# An antibody Fv against ComFB: recognition of a helical surface

The antibody covers a largely helical surface of the late competence development protein ComFB, from the Terrabacteria group. One helix runs through the site, mixing charged and nonpolar side chains, and neighbouring helices and loops form the rim.

Target sequence: MVKNYMEEVVNQEIMKILKNYPQQCQCVRCINDMKAITLNDLPPKYIATDQGEVYTKVSELSIQFATDVTRALIDAINRVGEYPRHRK

Starting antibody: VH: QVQLVQSGAEVKKPGASVKVSCKASGYNFPRYFINWVRQAPGQGLEWMGWIIPSVGAADYAQKVQGRVTMTADTSTSTAYMDLRSLRSDDTAVYYCARYGVIGGYVAIDVWGQGTTVTVSS VL: DIVMTQTPLSLSVTPGQPASISCKSSQSLVRANGRTKLYWYLQKPGQPPQLLIYELSNRYSGVPDRFSGSGSGTDFTLKISRVEAEDVGIYYCMQDFTFQDTFGQGTKVEIK

Predicted structure:
């Protein structure tokens, strides 16, 4: 299958980082907004893999892009925190 | 009022290290990251790196990679830049600067006053 | 790293006249969502830099409307419609597209 594997990296990292933001709204809508903002700030990594390689590829990308992913997630967390789509 | 106040001027010998502090006030310090930017005498601005205080993650410019460490103490709202193995071409004014959120955009919006570091034998 | 190239490096302007500063990036600064990661700063004599324009064309709070930013892709322009004495200083373009921020060399603006 061919997939943008940055989606998997962001899915794994967002919840780890959000542990540092307990006052941030973490409903499904806000989390999806943060993920979308983050992915649009990162270059896509489309990779063709067999299903058995998915974990290894995600681990490789997580190491390679760790600081960029963290930067983009923090930017997204702060932007959504200032302008959430749901009522407070 | 968002404010960044830096430590005082430093004079160092080559081979030494320097640690510049940047104390923040007027905002939720852990949420926003801090840049460090330096300016050699008569020269332009050179980005050195950023730190995210909430998670302690940092990234550095390639030119200073391996010699710089950026840290933050969220209990005192203070960011630090530690530059090691100093050379004469590290003589510069060192600025800390905050990335803030402005109308849904992220930008460097507040700068510290600068810290002069002089490296001379 | 993205190289940011400013021209001219020095500009001497009669008060009340327009000024134009060019900035070129070594690659596109446009994100997938259409946002352009290009900024302009002014460093007045003896002061730290201050933000003028964020994300291509947005004026920061308190910046007079005689300052405008424009451009596309890799070619950017800061315009000052009528230069005043308080506009003296060094102007820098900056990008944060790669999260390895880089500045242009600076353009010194003086009154003649």
């Amino acid at each position: 299958m061919v997939k943008n594997y940055m989606e998997e990296v962001v899915n794994q990292e967002i919840m780890k980082i959000l542990k540092n933001y307990p006052q941030q709204c973490q409903c499904v809508r806000c989390i999806n907004d943060m993920k979308a903002i983050t992915l649009n700030d990162l270059p896509p990594k489309y990779i063709a893999t067999d299903q058995g390689e998915v974990y290894t590829k995600v681990s490789e990308l997580s190491i390679q892009f760790a600081t960029d992913v963290t930067r983009a997630l923090i930017d997204a967390i702060n932007r959504v925190g200032e302008y959430p789509r749901h009522r407070k | 009022q968002v404010q960044l106040v830096q430590s005082g001027a430093e004079v160092k010998k080559p081979g030494a290290s320097v640690k510049v502090s940047c104390k923040a006030s007027g905002y939720n310090f852990p949420r926003y990251f801090i840049n460090w930017v330096r300016q050699a005498p008569g020269q332009g601005l050179e980005w050195m790196g950023w730190i995210i205080p909430s998670v302690g993650a940092a990234d550095y410019a390639q030119k200073v990679q391996g010699r710089v460490t950026m840290t933050a103490d969220t209990s005192t709202s203070t960011a630090y830049m530690d530059l090691r193995s100093l050379r004469s071409d590290d003589t510069a004014v060192y600025y800390c600067a905050r990335y803030g959120v402005i109308g849904g955009y992220v930008a460097i919006d507040v700068w510290g006053q600068g810290t002069t570091v002089t490296v001379s034998s | 790293d993205i190289v940011m190239t400013q021209t001219p490096l020095s500009l001497s302007v009669t008060p009340g006249q327009p000024a134009s500063i060019s900035c070129k990036s070594s690659q596109s600064l446009v994100r997938a969502n259409g946002r352009t990661k290009l900024y302009w700063y002014l460093q007045k004599p003896g002061q730290p830099p201050q933000l003028l324009i964020y994300e291509l064309s947005n004026r920061y709070s308190g910046v007079p409307d005689r300052f405008s930013g424009s451009g596309s892709g890799t070619d950017f322009t800061l315009k000052i419609s009528r230069v005043e004495a308080e506009d003296v200083g060094i102007y820098y373009c900056m990008q944060d597209f790669t999260f390895q921020d880089t500045f242009g060399q600076g353009t010194k603006v003086e009154i003649k």

All structures and effects described here come from computation, not from experiment. Numbering is sequential along each chain, and antibody residues are labelled heavy or light.

In the starting design, heavy F33, heavy W50 and light F99 gather around target R71 on the central helix. CDR-H3 covers target D75, N78 and R79. At the rim, heavy R31 lies against target Y21, and light R31 pairs with target D41. Each mutant is made from and compared with the reference, the best design so far.

## 1. Heavy P30I, heavy F33E and light R31E

Together, heavy P30I, heavy F33E and light R31E are predicted to be deleterious. The mutant cannot be placed reliably on the target. Plausibly, glutamate at light 31 repels target D41, while glutamate at heavy 33 cannot replace the ring's packing against target R71 and I74. Heavy P30 only grazes target Y21, but its share is not isolated.

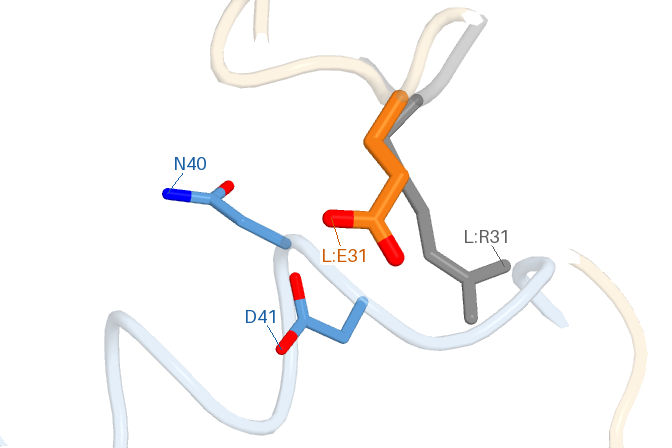
Light R31E beside target N40 and D41, with the old side chain gray, the new one orange and target residues blue. These views use one predicted model apiece and draw its polar contacts as dashes; the text follows the consensus of the predictions, so the two can differ.

## 2. Light Q100R

Light Q100R is predicted to be beneficial and enters the reference. The CDR-L3 glutamine has no lasting contact with the target, whereas arginine just reaches target Q64. Its greater length may help, though so faint a contact is an incomplete explanation.

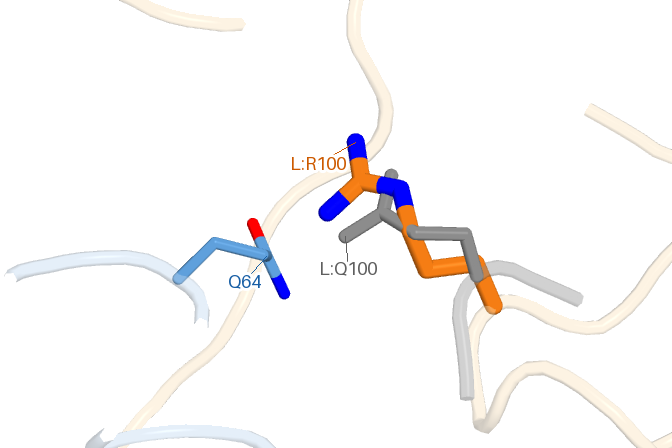
Light Q100R with target Q64.

## 3. Heavy W50E

Heavy W50E is predicted to be strongly deleterious. The CDR-H2 tryptophan rests against target T67 and R71, and with glutamate no reliable binding geometry emerges. A charge complementary to the arginine is apparently no substitute for a broad aromatic face.

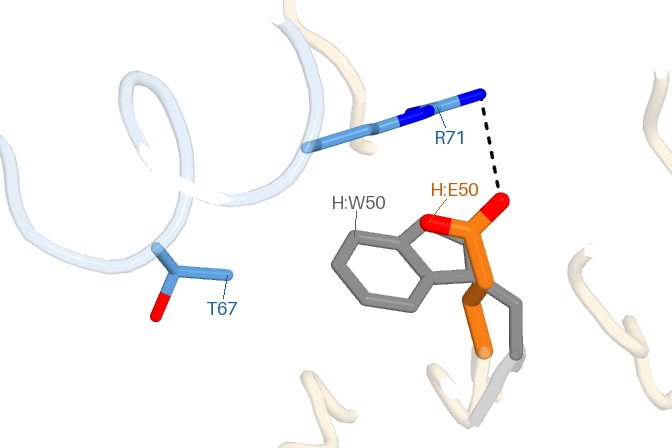
Heavy W50E with target T67 and R71.

## 4. Heavy F33M, S54T and D59G

The combination of heavy F33M, S54T and D59G is predicted to be neutral, so the reference stands. Methionine keeps the phenylalanine's contact with target R71 but loses target I74 and D75. Threonine trades a hydrogen bond to target Y21 for wider packing, and glycine gives up one to target Q64. New hydrogen bonds, from heavy R31 to the target I77 backbone and from heavy Y99 to target R71, may compensate.

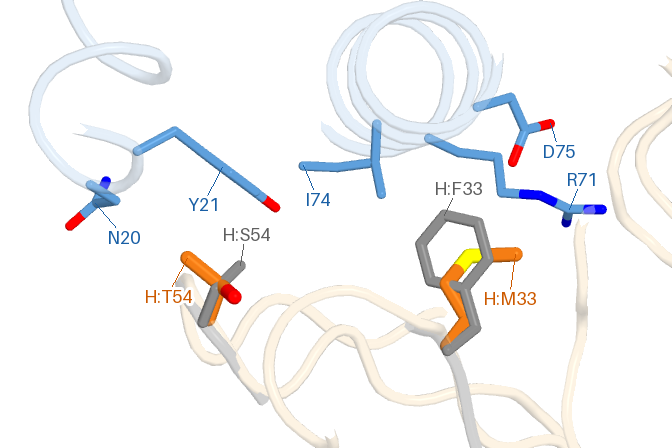
Heavy F33M and S54T with target N20, Y21, R71, I74 and D75.

## 5. Light F99V

For light F99V, the predicted effect is strongly deleterious. The CDR-L3 phenylalanine spans target D68, R71 and A72, about one helical turn. The mutant has no dependable modelled orientation, probably because the short, branched valine cannot fill that space.

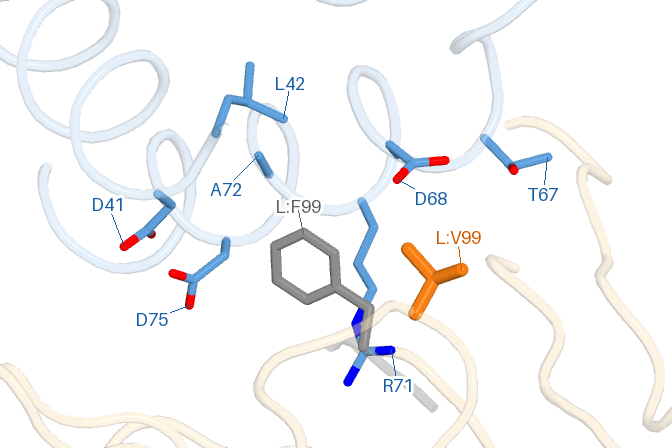
Light F99V with nearby target residues, including D68, R71 and A72.

## 6. Heavy D59H

Heavy D59H is predicted to be neutral and is not kept. Histidine preserves packing against target T67 and removes a negative charge near target D68, but loses the hydrogen bond to target Q64. Heavy V55 also leaves target N20, and light R31 loses its bond to the target D41 backbone. Relief of repulsion may offset these losses.

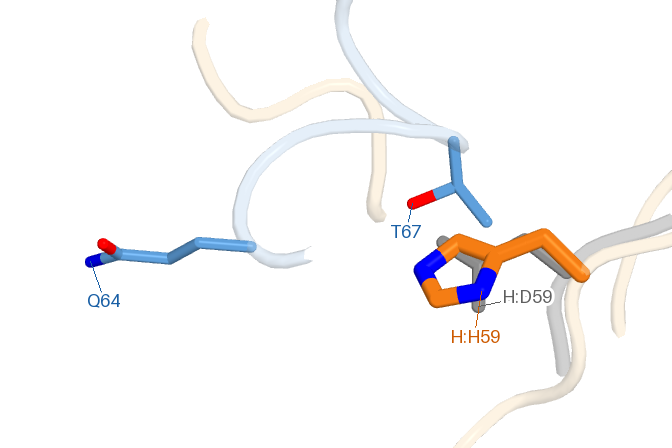
Heavy D59H with target Q64 and T67.

## 7. Heavy S54T

Alone, heavy S54T is predicted to be neutral, leaving the reference unchanged. The CDR-H2 serine touches and hydrogen-bonds to target Y21. Threonine lacks that bond but lies against both target N20 and Y21, seemingly an even exchange.

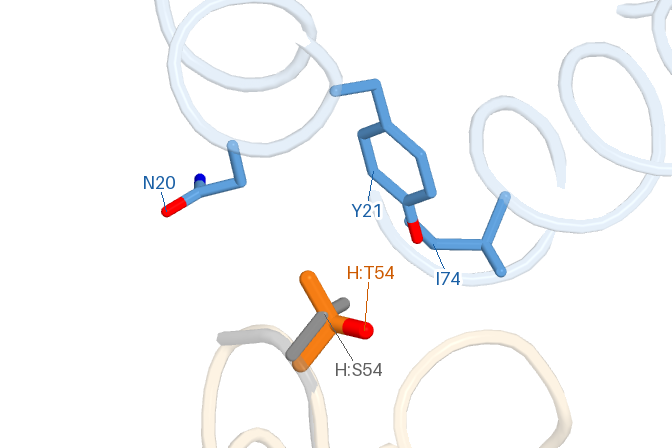
Heavy S54T with target N20, Y21 and I74.

## 8. Heavy R31L, heavy G104V and light A32S

Heavy R31L, heavy G104V and light A32S are jointly predicted to be strongly deleterious. No trustworthy complex results, so the causes are inferred. Leucine cannot reproduce the arginine's side-chain hydrogen bonds to target Q24 and N78. Valine may crowd CDR-H3 where the glycine backbone bonds to target R79. Light A32 merely brushes target N40, although no single mutation can be blamed or cleared.

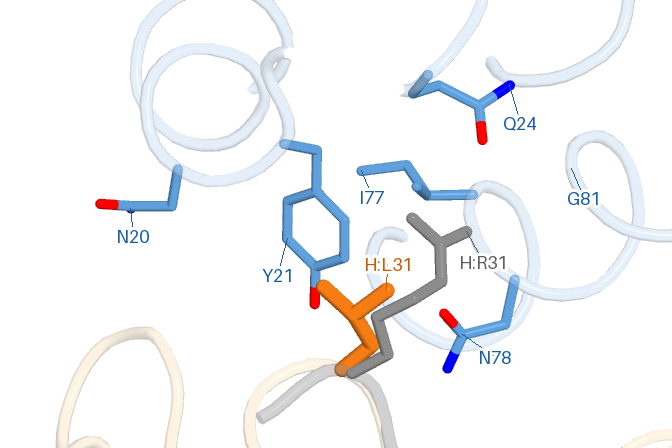
Heavy R31L with nearby target residues, including Y21, Q24 and N78.

## 9. Heavy S54G, light R31K and light F99Y

The mutant with heavy S54G, light R31K and light F99Y is predicted to be neutral and is set aside. Tyrosine covers target D68, R71 and A72 as phenylalanine does, consistent with a need for a ring here. Lysine retains packing and a hydrogen bond to the backbone of target D41, but not the salt bridge. Glycine loses the hydrogen bond to target Y21, perhaps balanced by new contacts with that residue from heavy P30 and V55.

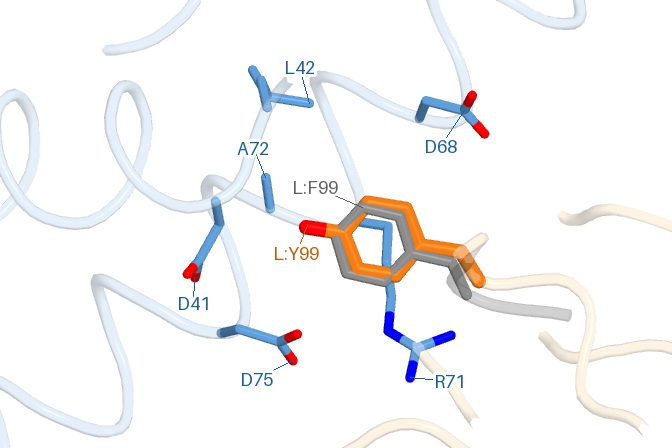
Light F99Y with nearby target residues, including D68, R71 and A72.

## 10. Light N33D

Light N33D is predicted to be beneficial and joins light Q100R in the reference. Both asparagine and aspartate rest against target N40, while elsewhere heavy V55 gains packing with target I74. The local contacts do not explain the gain, though an acid might help organize the arginine-rich CDR-L1.

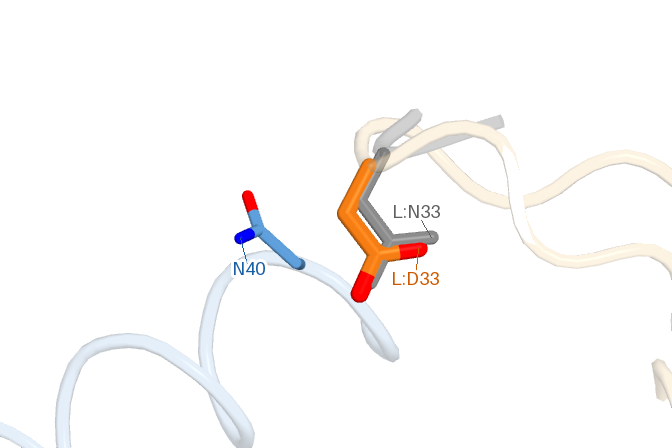
Light N33D with target N40.

## 11. Heavy W50V, heavy D59N and light R31D

Combining heavy W50V, heavy D59N and light R31D is predicted to be strongly deleterious. The mutant's placement is uncertain. Valine removes the ring that covers target T67 and R71, and aspartate puts a like charge where light R31 pairs with target D41. Either seems a likelier cause than asparagine at heavy 59, a position that tolerates histidine.

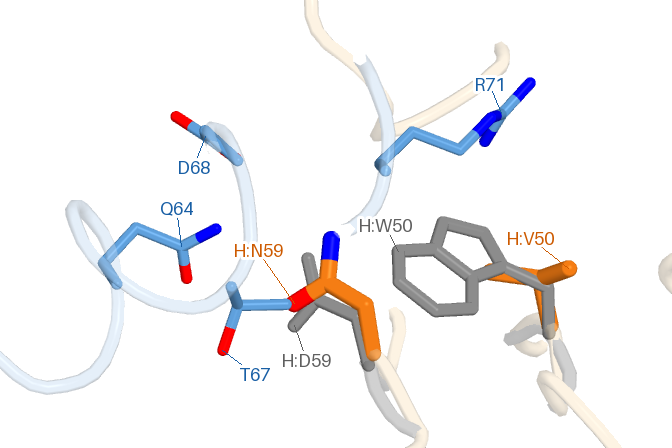
Heavy D59N and W50V, laid onto the reference pose, with target Q64, T67, D68 and R71.

## 12. Heavy Y99L, light A32R and light D101P

As a set, heavy Y99L, light A32R and light D101P are predicted to be beneficial, and all pass into the reference. Leucine, like tyrosine, only skims target R71, and it also brushes target D75. Arginine at light 32 reaches target P44, whereas alanine sits against target N40. Light 101 makes no steady contact before or after.

Light D96 now forms a salt bridge with target R71, and the heavy R31 backbone bonds to target Y21, while heavy V55 loses its packing. The smaller leucine or a proline-stiffened CDR-L3 may permit the new bridge, but the contributions cannot be separated.

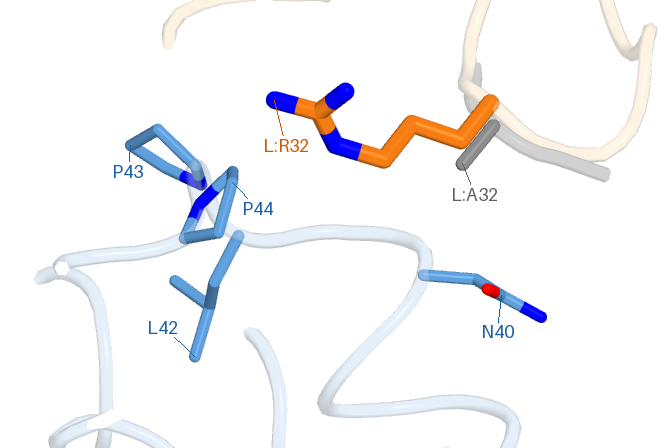
Light A32R with target N40, L42, P43 and P44.

## 13. Light R35N

The predicted effect of light R35N is neutral, and arginine stays. It forms a salt bridge with target D41 but also lies near the positive target R79. Asparagine, which scarcely meets the latter, removes attraction and repulsion together, and the two may cancel.

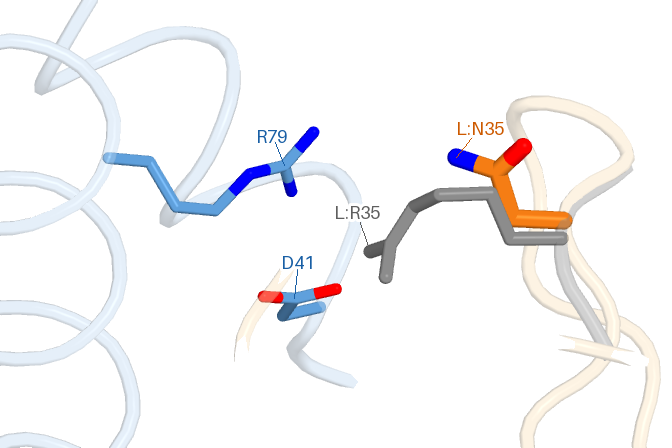
Light R35N with target D41 and R79.

## 14. Light R100P

Light R100P is predicted to be deleterious. In the current reference, the arginine both lies against and hydrogen-bonds to target Q64, and proline does neither. Heavy D59 also shifts its hydrogen bond from target Q64 to T67, and heavy W50 loses packing on target T67, suggesting that the disturbance spreads.

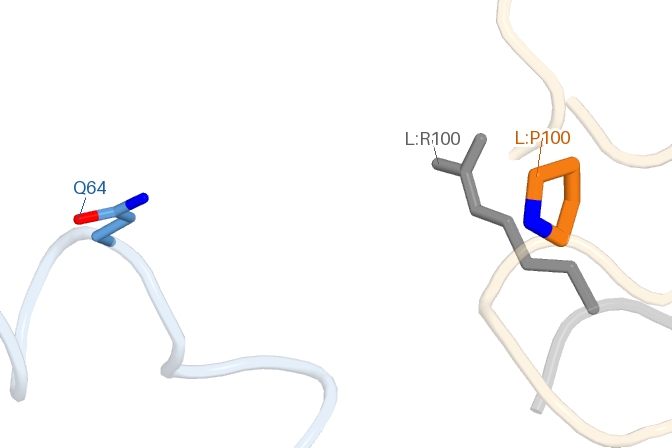
Light R100P with target Q64.

## 15. Heavy S54T

In this background, heavy S54T is again predicted to be neutral and is not adopted. Threonine once more exchanges the hydrogen bond to target Y21 for packing against target N20. Heavy V55 regains target I74 while the heavy R31 backbone releases target Y21, apparently another balanced trade.

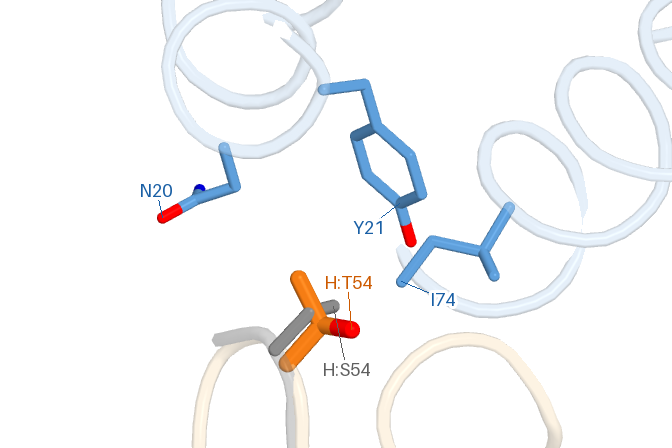
Heavy S54T beside target N20, Y21 and I74.

## 16. Heavy L99D

Heavy L99D is predicted to be strongly deleterious. Aspartate gains a salt bridge with target R71, which leucine hardly touches. However, heavy R31 loses hydrogen bonds to target Y21 and Q24, and heavy Y32 leaves target N78. Since tyrosine and leucine are both accommodated, this position probably needs uncharged bulk to support the neighbouring loops. Stripping water from a carboxylate may also cost more than the bridge returns.

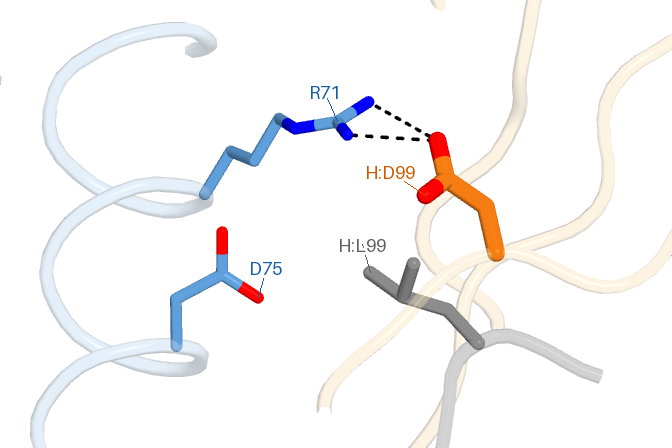
Heavy L99D with target R71 and D75.

## 17. Heavy Y32G, heavy V101A and light D33E

Heavy Y32G, heavy V101A and light D33E together are predicted to be strongly deleterious. Glycine abandons the tyrosine's packing against target N78, and alanine retains only a trace of the valine's contact with target N78 and E82. Glutamate still meets target N40 but brings its charge near target D41, which loses its salt bridge with light R35. Lost packing and added repulsion may both contribute.

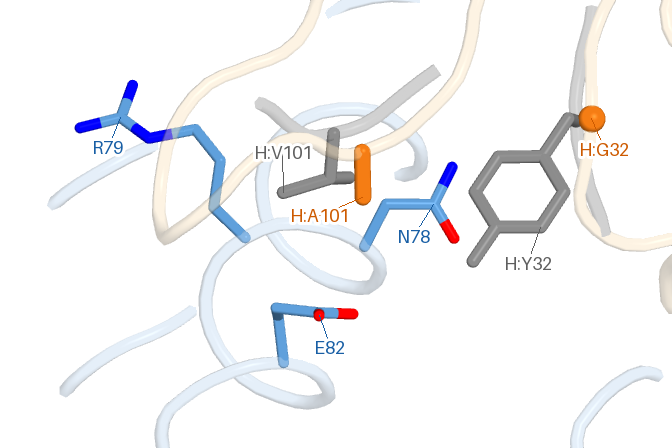
Heavy V101A and Y32G with target N78, R79 and E82.

## The resulting design

The best design is mutant 12, predicted to be far better than the start. It carries heavy Y99L and light A32R, N33D, Q100R and D101P.

Final sequence: VH: QVQLVQSGAEVKKPGASVKVSCKASGYNFPRYFINWVRQAPGQGLEWMGWIIPSVGAADYAQKVQGRVTMTADTSTSTAYMDLRSLRSDDTAVYYCARLGVIGGYVAIDVWGQGTTVTVSS VL: DIVMTQTPLSLSVTPGQPASISCKSSQSLVRRDGRTKLYWYLQKPGQPPQLLIYELSNRYSGVPDRFSGSGSGTDFTLKISRVEAEDVGIYYCMQDFTFRPTFGQGTKVEIK

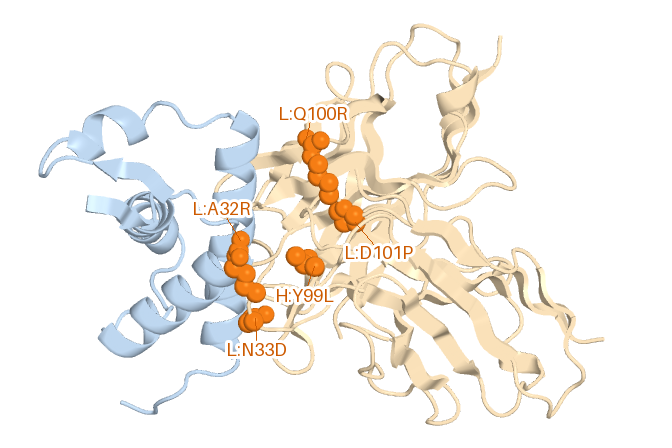
The final complex, with the target pale blue, the antibody pale orange and side chains that differ from the start as orange spheres.

## What ComFB asks of a binder

The predictions favor large rings against the central helix, above all heavy W50 and light F99, with tyrosine apparently acceptable at the latter. Nearby, they favor nonpolar side chains at heavy 33 and 99, with light D96 placed to pair with target R71. Heavy R31, Y32, V101 and G104 appear to carry the region around target N78 and R79, although that evidence comes from combined mutations.

At the rim, the favored pattern is arginine at light 100 toward target Q64, aspartate at light 33 and, less certainly, basic residues at light 31 and 32. Heavy 54, heavy 59 and light 35 tolerate some change. The predictions argue against shrinking the central rings, placing acids close to target D41, and trading nonpolar bulk for negative charge beside target R71, even when a salt bridge forms.